# Fitting a minibinder around a tryptophan on an NfeD-like domain

A loop tryptophan was the landmark of this site on the target, an NfeD-like C-terminal domain-containing protein. Its broad indole ring lay near a beta strand whose backbone was available for pairing, and the starting design, a 63-residue minibinder, reached both. All structures and effects described here were computed, and none has been confirmed by experiment.

Target sequence: MGACILMAFYKRKPQEVEAHVFNGSSTGVGQVTKWMETGVWKDSEIHTRDIRNMDVNGTQAFPGDYIVKVGDRFRAMSPQDFSDLYEPVTDEDRLPGDYKAKNVMMGDKVEMWGKEYLVKGVKVSGDDTILELDDGSNVQIRGETAVKVTEVRA

Starting binder: QMEFVYRGRRARVSVRRLSKDLFAFKVEWRDRNGNPRTDFLIAYGEDNARRMLYRMIKRLLSQ

The predicted pose of the binder on its target:
Amino acid sequence: MGACILMAFYKRKPQEVEAHVFNGSSTGVGQVTKWMETGVWKDSEIHTRDIRNMDVNGTQAFPGDYIVKVGDRFRAMSPQDFSDLYEPVTDEDRLPGDYKAKNVMMGDKVEMWGKEYLVKGVKVSGDDTILELDDGSNVQIRGETAVKVTEVRA
Amino acid sequence: QMEFVYRGRRARVSVRRLSKDLFAFKVEWRDRNGNPRTDFLIAYGEDNARRMLYRMIKRLLSQ
Repeated sequence: MGACILMAFYKRKPQEVEAHVFNGSSTGVGQVTKWMETGVWKDSEIHTRDIRNMDVNGTQAFPGDYIVKVGDRFRAMSPQDFSDLYEPVTDEDRLPGDYKAKNVMMGDKVEMWGKEYLVKGVKVSGDDTILELDDGSNVQIRGETAVKVTEVRA
Repeated sequence: QMEFVYRGRRARVSVRRLSKDLFAFKVEWRDRNGNPRTDFLIAYGEDNARRMLYRMIKRLLSQ
């Protein structure tokens, strides 16, 4: 009996990634390193005369490369390779999942205590986000805290 | 479920621990027209979360 290898088409599962461009400055090295260690990106004014590479997970990142977080690991990608695989997430491309409260939008549906609510409004109060729900309920939550979005806005 | 009274008005609070240091509260109360209302609070830190809950209840029951 001969083996018959069945050829099939496969597609990549949808995946959102966090990525940041590396500008080649010493400040940029600091920013990427801090982000890789803490998960926090802070924009800063870049001041440098020198352009340099940096090490990312055992490979060299060149100025202009994107540093991409895939799961728990980071990798450098050329601008062309990155643009071939990824595009910015837009309102129309957002997927259901966990979002920082500050990133929830009017028209999203969120889950609170086992019930789904339509978000009618979003306000900011200091470090808190206030989600105004369709039944008149409100959610007060720090903007950096995750909320389960069960349906993104149309 | 806990009950709070402020300025003669009542609020009922359900609590869930979402993670080691993250707390969720569901606050059920009535507005001045007698309509039932629900508000939610999600906060880190047991002491911080309790303080924020009391502040929220006072604000809601002052409306």

The binder's fourth strand ran alongside the target's strand, with backbone hydrogen bonds from binder Thr38, Phe40 and Ile42 to the stretch between target Ser137 and Gln140. From the binder's second and third strands, Ser14, Arg16, Ala24 and Lys26 gathered around the tryptophan, Trp113. Each mutant was made from the best design up to that point, called the baseline, and compared with it.

## The paired strands and the Trp113 loop

The first mutant changed leucine 41 to glutamine and tyrosine 44 to arginine, and was predicted to diminish binding sharply. On the binder's fourth strand, Leu41 had rested against target Gln140 and Tyr44 against target Thr145. Trading a greasy side chain for a polar one and a ring for a positive charge left no reliable model of the complex, so neither mutation could be singled out.

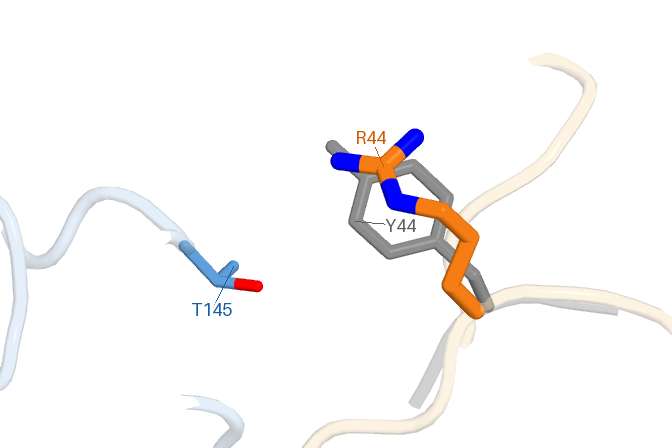
Tyrosine 44 to arginine, overlaid on the earlier pose near target Thr145, with the old side chain in gray, the new one in orange and the target in blue. Here and below, any dashes link polar atoms that lie close in one sampled model; only those that persist from model to model count as bonds in the text.

Changing arginine 16 to methionine and aspartate 39 to glutamate also greatly diminished predicted binding. Binder Arg16 had lain against target Trp113, while binder Asp39 had only grazed target Asn138. Arginine's flat, charged tip can stack on an indole, an interaction methionine may have forfeited, but the mutant's placement was too uncertain to tell.

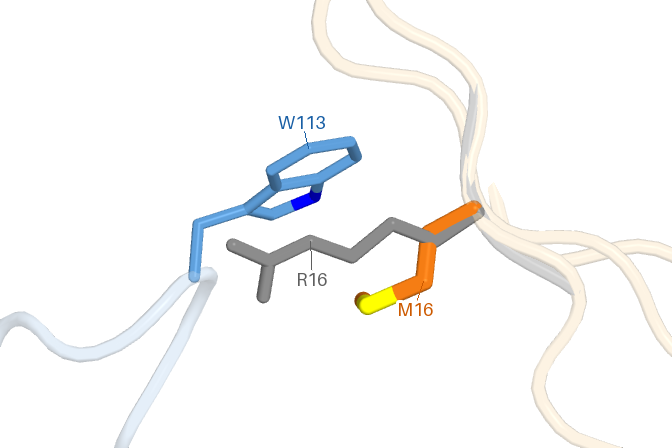
Arginine 16 to methionine, overlaid on the earlier pose beside target Trp113.

With phenylalanine 25 to alanine and phenylalanine 40 to valine, binding was predicted to diminish steeply. Binder Phe40 had nestled among target Met112, Trp113, Tyr117, Leu133, Ser137 and Val139, a largely hydrophobic pocket well suited to a phenyl ring. Binder Phe25, on the third strand, had scarcely reached Trp113. Shrinking both rings might have emptied the pocket or loosened the binder's fold, though no dependable pose emerged to show either.

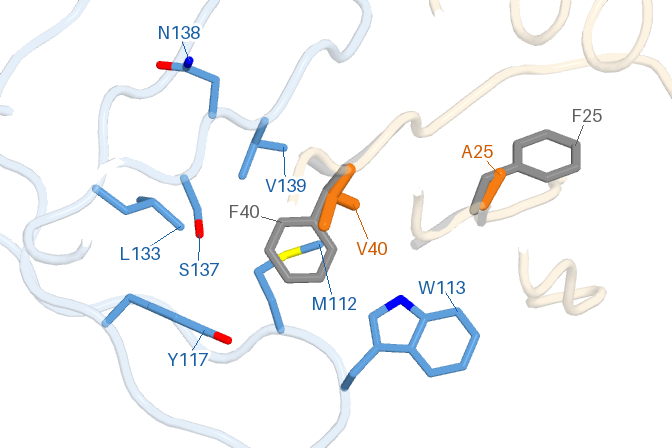
Phenylalanine 40 to valine and phenylalanine 25 to alanine, overlaid on the earlier pose with target Met112, Trp113, Tyr117, Leu133 and Val139.

The mutations alanine 24 to serine and alanine 43 to arginine were predicted to boost binding greatly. Binder Ser24 kept alanine's contact with target Trp113 and added a hydrogen bond to it. Binder Ala43 had made no consistent contact, whereas the longer Arg43 formed a salt bridge with target Asp128 and leaned on target Arg142, despite their like charges. Either gain could have mattered, and the pair apparently outweighed a lost hydrogen bond from Arg59, on the binder's helix, to target Gln140. This mutant became the baseline.

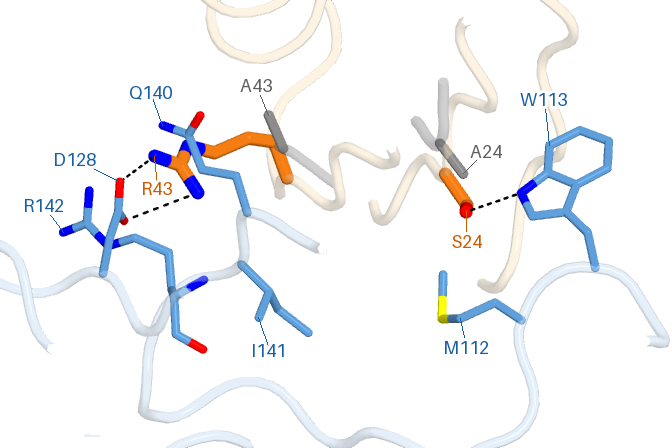
Alanine 43 to arginine and alanine 24 to serine, with target Trp113, Asp128 and Arg142.

Turning lysine 26 to glutamate and isoleucine 42 to leucine was predicted to diminish binding severely. Binder Lys26 had flanked target Trp113, and binder Ile42 had fitted against target Met112 and Ile141. An electron-rich ring generally suits a positive neighbor better than a negative one, but with two mutations and no trustworthy pose, the cause remained open.

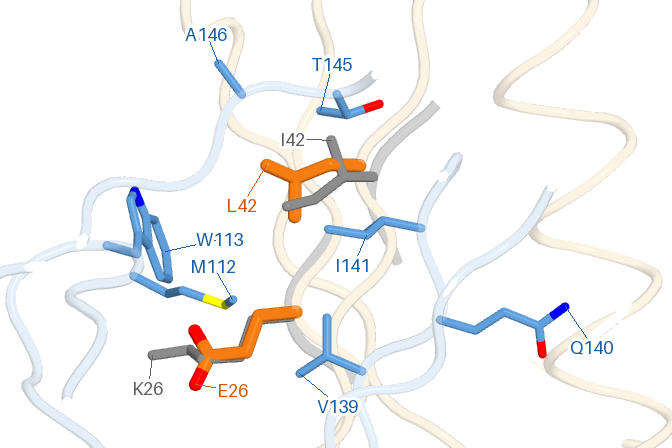
Isoleucine 42 to leucine and lysine 26 to glutamate, with target Met112, Trp113 and Ile141.

For arginine 16 to tryptophan with methionine 52 to serine, the prediction was heavily diminished binding. Binder Arg16 had bordered target Trp113, and Met52, on the binder's helix, had just brushed target Gln140. The mutant could not be placed with confidence. Both replacements of Arg16 removed a positive charge beside the indole, which may have mattered, although each came with a second mutation.

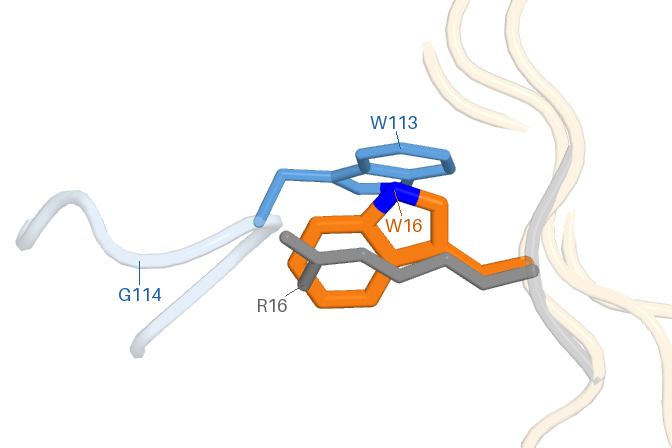
Arginine 16 to tryptophan, overlaid on the earlier pose near target Trp113 and Gly114.

A mutant carrying aspartate 39 to tyrosine and phenylalanine 40 to tyrosine was predicted to diminish binding drastically. The binder shifted to a different patch, where its Tyr39 met target Asp55 and hydrogen-bonded to target Gln60. Binder Tyr40 lay outside the original pocket, touching target Val29 and pairing with the backbone of Asp55. Binder Thr38 and Ile42 also lost their holds on target Ser137 and Met112, respectively. Perhaps the pocket could not accept an extra hydroxyl, or perhaps the new ring at position 39 drove the move.

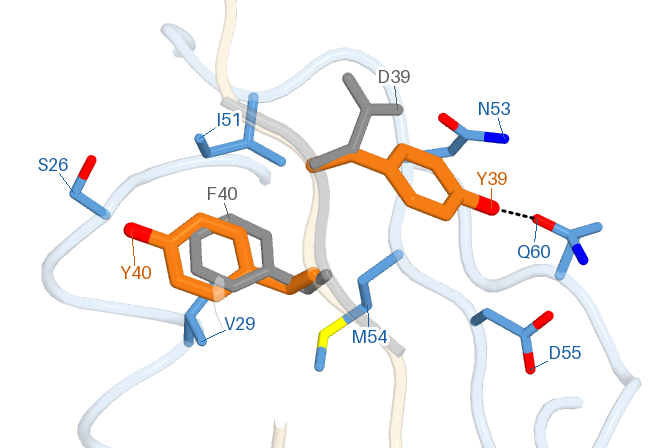
Phenylalanine 40 to tyrosine and aspartate 39 to tyrosine, with the old binder overlaid on the new pose near target Val29, Asp55 and Gln60.

## The surface around Gln140 and Arg142

On its own, tyrosine 44 to aspartate was predicted to boost binding. In the baseline, binder Tyr44 had only skimmed target Thr145, and the new Asp44 made similarly faint contact with target Arg142. Binder Arg59 also regained its hydrogen bond to target Gln140. Charges act without close packing, so a negative side chain plausibly helped where target Arg142 and binder Arg43 crowded together. Asp44 joined Ser24 and Arg43 in the new baseline.

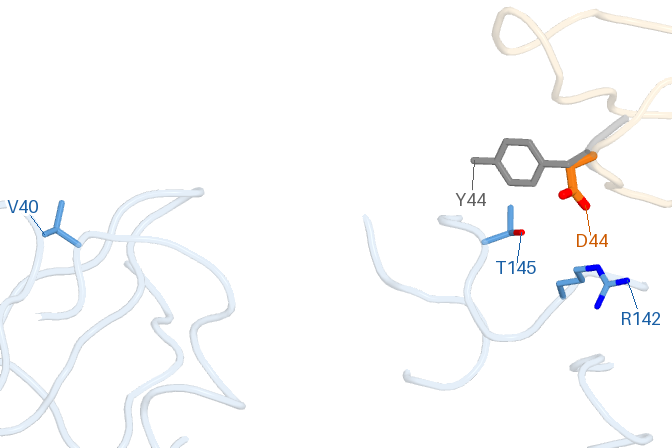
Tyrosine 44 to aspartate, with target Val40, Arg142 and Thr145.

The single mutation leucine 41 to asparagine strongly diminished predicted binding. Binder Leu41 had pressed against target Gln140, which the polar Asn41 hardly reached. Its neighbors loosened too, with binder Phe40 parting from target Ser137 and binder Arg43 from target Arg142. Leucine's hydrophobic bulk may have kept the whole strand seated, a reading that also fitted the earlier mutant with glutamine here.

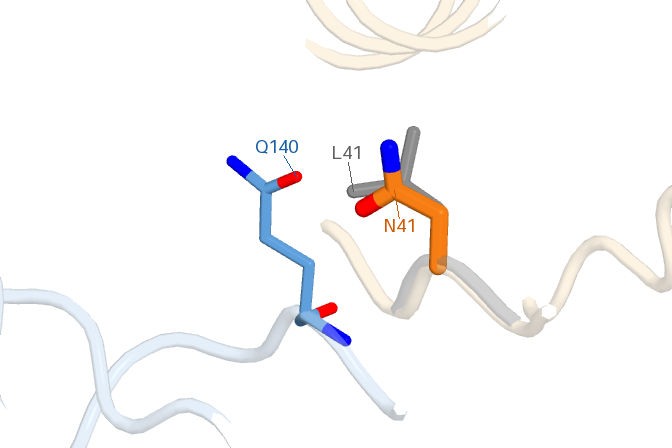
Leucine 41 to asparagine beside target Gln140.

Combining phenylalanine 25 to arginine with aspartate 44 to asparagine was predicted to diminish binding. Binder Phe25 and Asp44 had made glancing contacts with target Trp113 and Arg142, respectively, and neither replacement kept a regular partner. Binder Asp39 settled against target Asn138, but binder Phe40 lost target Ser137 and binder Arg59 lost its bond to target Gln140. Asparagine has aspartate's shape without its charge, so the result agreed with an electrostatic role for position 44, though losing Phe25 could also have explained it.

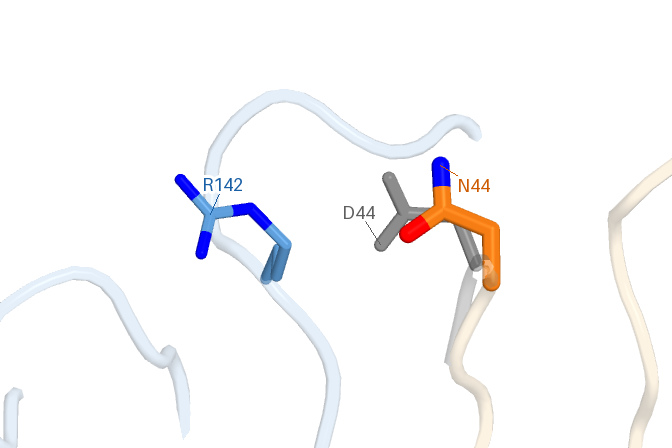
Aspartate 44 to asparagine beside target Arg142.

## The hydrophobic patch around Met112

Binding was predicted to diminish sharply with phenylalanine 40 to isoleucine and methionine 56 to arginine. Binder Ile40 preserved the backbone bonds to target Asn138 and Gln140, but within the pocket it touched only Met112 and Val139. On the binder's helix, Arg56 hydrogen-bonded to Gln140, which Met56 had merely grazed, while binder Asp39 and Arg59 lost their bonds to Asn138 and Gln140, respectively. An underfilled pocket was a likely contributor, although the helix mutation could not be excluded.

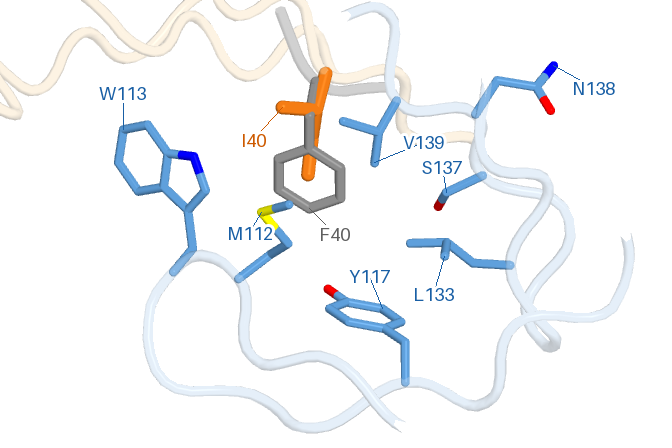
Phenylalanine 40 to isoleucine among target Met112, Trp113, Tyr117, Leu133 and Val139.

Mutating aspartate 39 to asparagine and isoleucine 42 to tryptophan was predicted to diminish binding by a wide margin. Binder Trp42 retained isoleucine's contacts and extended to target Thr145 and Val147. However, binder Asn39 gave up aspartate's hydrogen bond to the backbone of target Asn138, and binder Phe40 slipped from target Ser137. The bulky indole may have nudged the strand, or the missing bond may have been costly. Either way, touching more of the target did not make a better design.

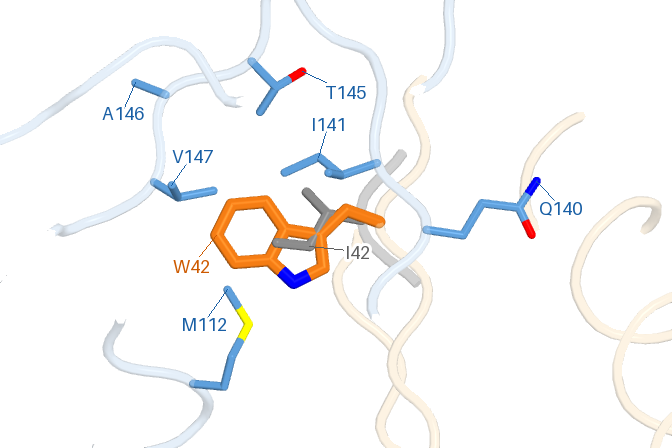
Isoleucine 42 to tryptophan, with target Met112, Ile141, Thr145 and Val147.

The pairing of isoleucine 42 to leucine with methionine 56 to isoleucine greatly diminished predicted binding. Binder Leu42 held on to target Ile141 and the backbone of target Gln140 but lost target Met112, while binder Ile56 came to rest against Gln140. Elsewhere, binder Phe40 and Arg43 stopped packing against target Ser137 and Arg142, and binder Arg59 lost its hydrogen bond. Leucine branches farther from the backbone than isoleucine and generally favors strands less. That might explain both Leu42 mutants, but neither tested it alone.

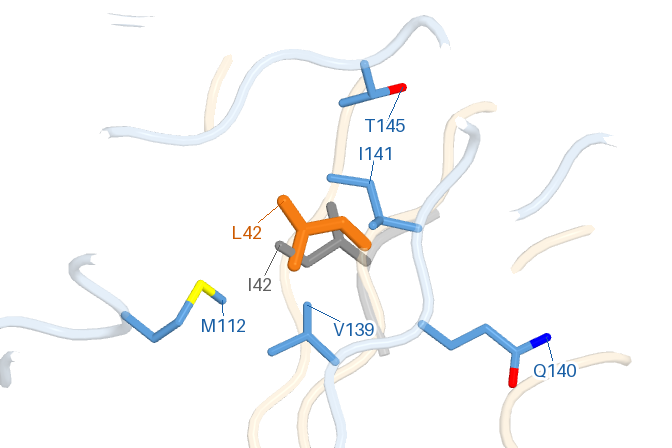
Isoleucine 42 to leucine, with target Met112, Gln140 and Ile141.

Changing only isoleucine 42 to valine left predicted binding about the same, and the baseline kept isoleucine. Like leucine, binder Val42 maintained the backbone bond to target Gln140 and the contact with target Ile141 while losing target Met112. That loss alone was therefore unlikely to explain the leucine result. Valine shares isoleucine's branch next to the backbone, suggesting that shape counted for more than reach.

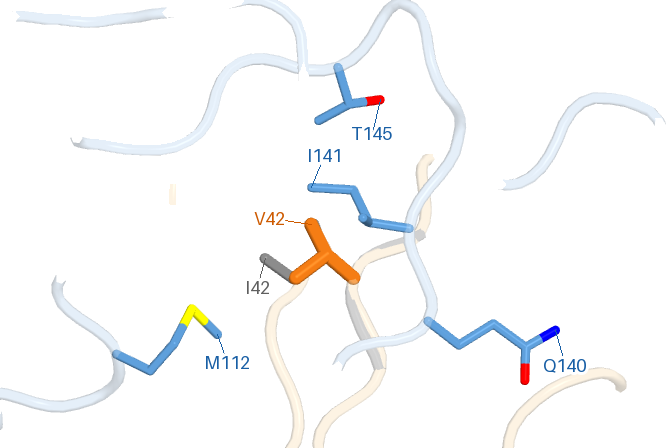
Isoleucine 42 to valine, with target Met112, Gln140, Ile141 and Thr145.

By itself, phenylalanine 40 to serine was predicted to diminish binding severely. Binder Ser40 kept the backbone pairing, but its pocket contacts shrank to target Trp113 and Val139. Binder Ser14 and Lys26 came away from Trp113, and binder Thr38 lost its bond to target Ser137, although binder Ile42 picked up Val139. This was the clearest evidence that the ring itself mattered, probably by both filling the pocket and steadying the surrounding interface.

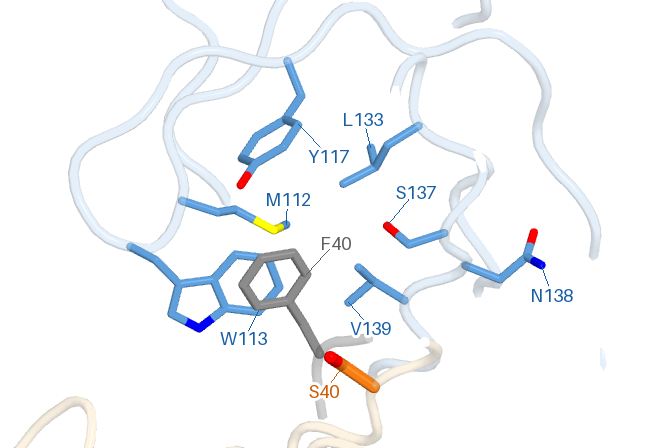
Phenylalanine 40 to serine among target Met112, Trp113, Tyr117, Leu133 and Val139.

## The rim of the site and Ile141

With serine 19 to alanine and isoleucine 42 to valine, predicted binding was essentially unchanged. Position 19, on the binder's second strand, had no lasting target contact in either form. Binder Val42 again held target Ile141 without reaching target Met112. The bond from binder Arg59 to target Gln140 disappeared at no evident cost, suggesting that it was dispensable.

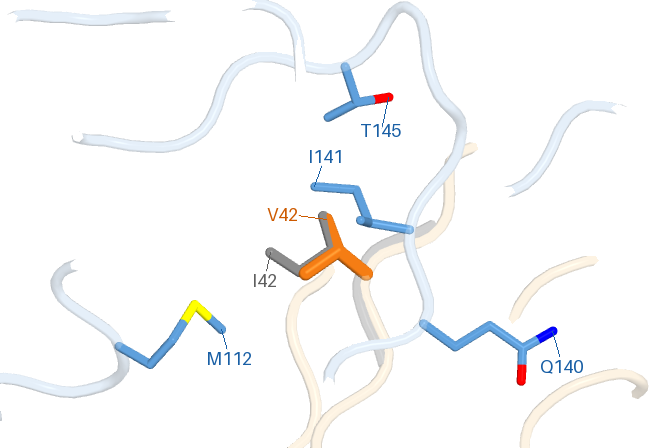
Isoleucine 42 to valine near target Met112, Gln140 and Ile141.

The mutation serine 14 to phenylalanine made no appreciable difference to predicted binding. Both side chains touched target Trp113 from the binder's second strand. An added aromatic ring apparently offered little to an indole that already had binder Arg16, Ser24, Lys26 and Phe40 around it.

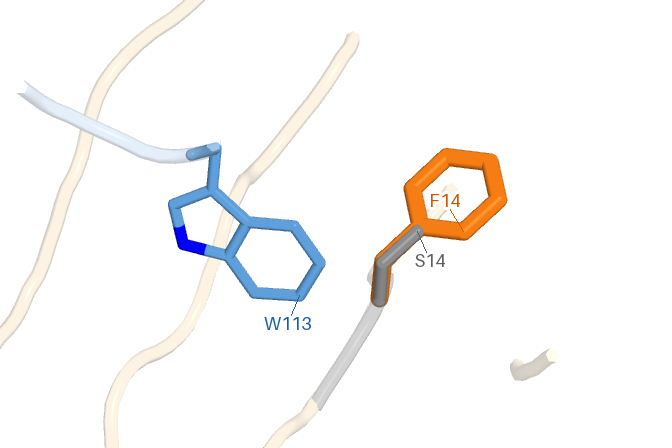
Serine 14 to phenylalanine beside target Trp113.

Together, serine 14 to phenylalanine and isoleucine 42 to valine were predicted neither to boost nor to diminish binding. Each behaved as it had alone, with binder Phe14 taking serine's place against target Trp113 and binder Val42 keeping target Ile141 but not Met112. The baseline was retained.

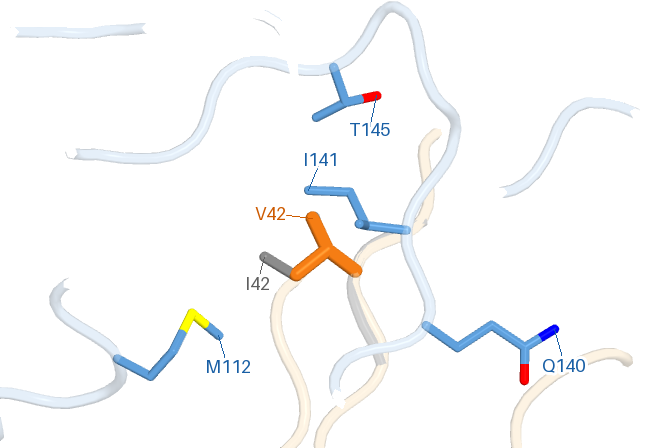
Isoleucine 42 to valine alongside target Met112, Ile141 and Thr145.

A mutant with glutamine 1 to serine and isoleucine 42 to valine also held predicted binding level. The binder's first residue, in a loop, made no persistent contact before or after. Binder Val42 again gave up only target Met112, and the bond from binder Arg59 to target Gln140 dropped out without a clear penalty. Neither mutation was carried forward.

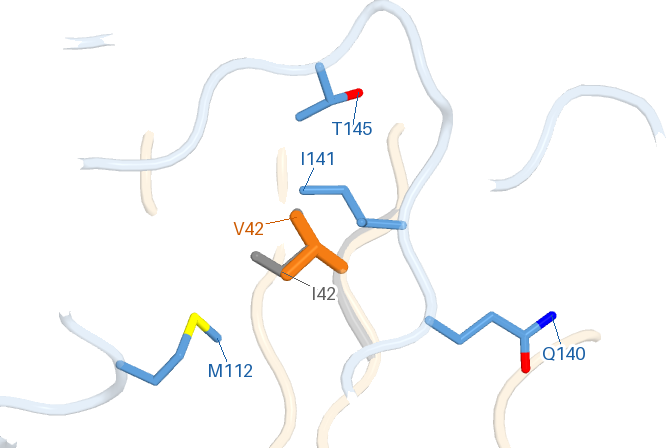
Isoleucine 42 to valine, shown with target Met112, Gln140 and Ile141.

## The interface as a whole

The best design carried alanine 24 to serine, alanine 43 to arginine and tyrosine 44 to aspartate. Together, these were predicted to boost binding greatly over the start, and the interface was modelled with confidence.

Final binder: QMEFVYRGRRARVSVRRLSKDLFSFKVEWRDRNGNPRTDFLIRDGEDNARRMLYRMIKRLLSQ

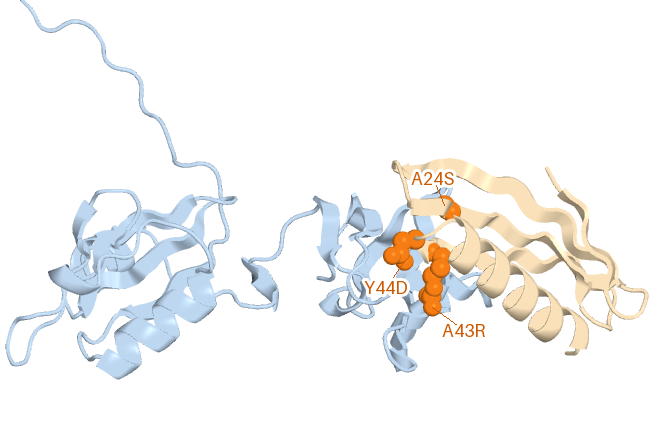
The final complex, with the target in pale blue, the binder in pale orange and the side chains that differ from the start as orange spheres.

The predictions favored a binder strand paired with the target's Ser137 to Gln140 stretch and anchored by phenylalanine at binder position 40. Next to it, they favored leucine at 41 against target Gln140, and isoleucine or valine at 42 against target Ile141. The strand did best ending in arginine at 43, within reach of target Asp128, and a negative charge at 44, near target Arg142. Around target Trp113, the preferred binder offered a small hydrogen-bonding serine at 24 and long, positive side chains at 16 and 26, while position 14 accepted serine or phenylalanine. Ser24 and Arg43 arrived together, so their individual contributions remained unknown.

The clearest things to avoid were a small polar residue in place of binder Phe40 and a polar one in place of Leu41. Double mutants also cautioned, less conclusively, against valine, isoleucine or tyrosine at 40, against leucine or tryptophan at 42, and against replacing binder Arg16, Phe25, Lys26 or Asp39. Predicted binding was strongest when the hydrophobic center stayed intact and the residues around it matched the target's nearby charges and hydrogen-bonding groups.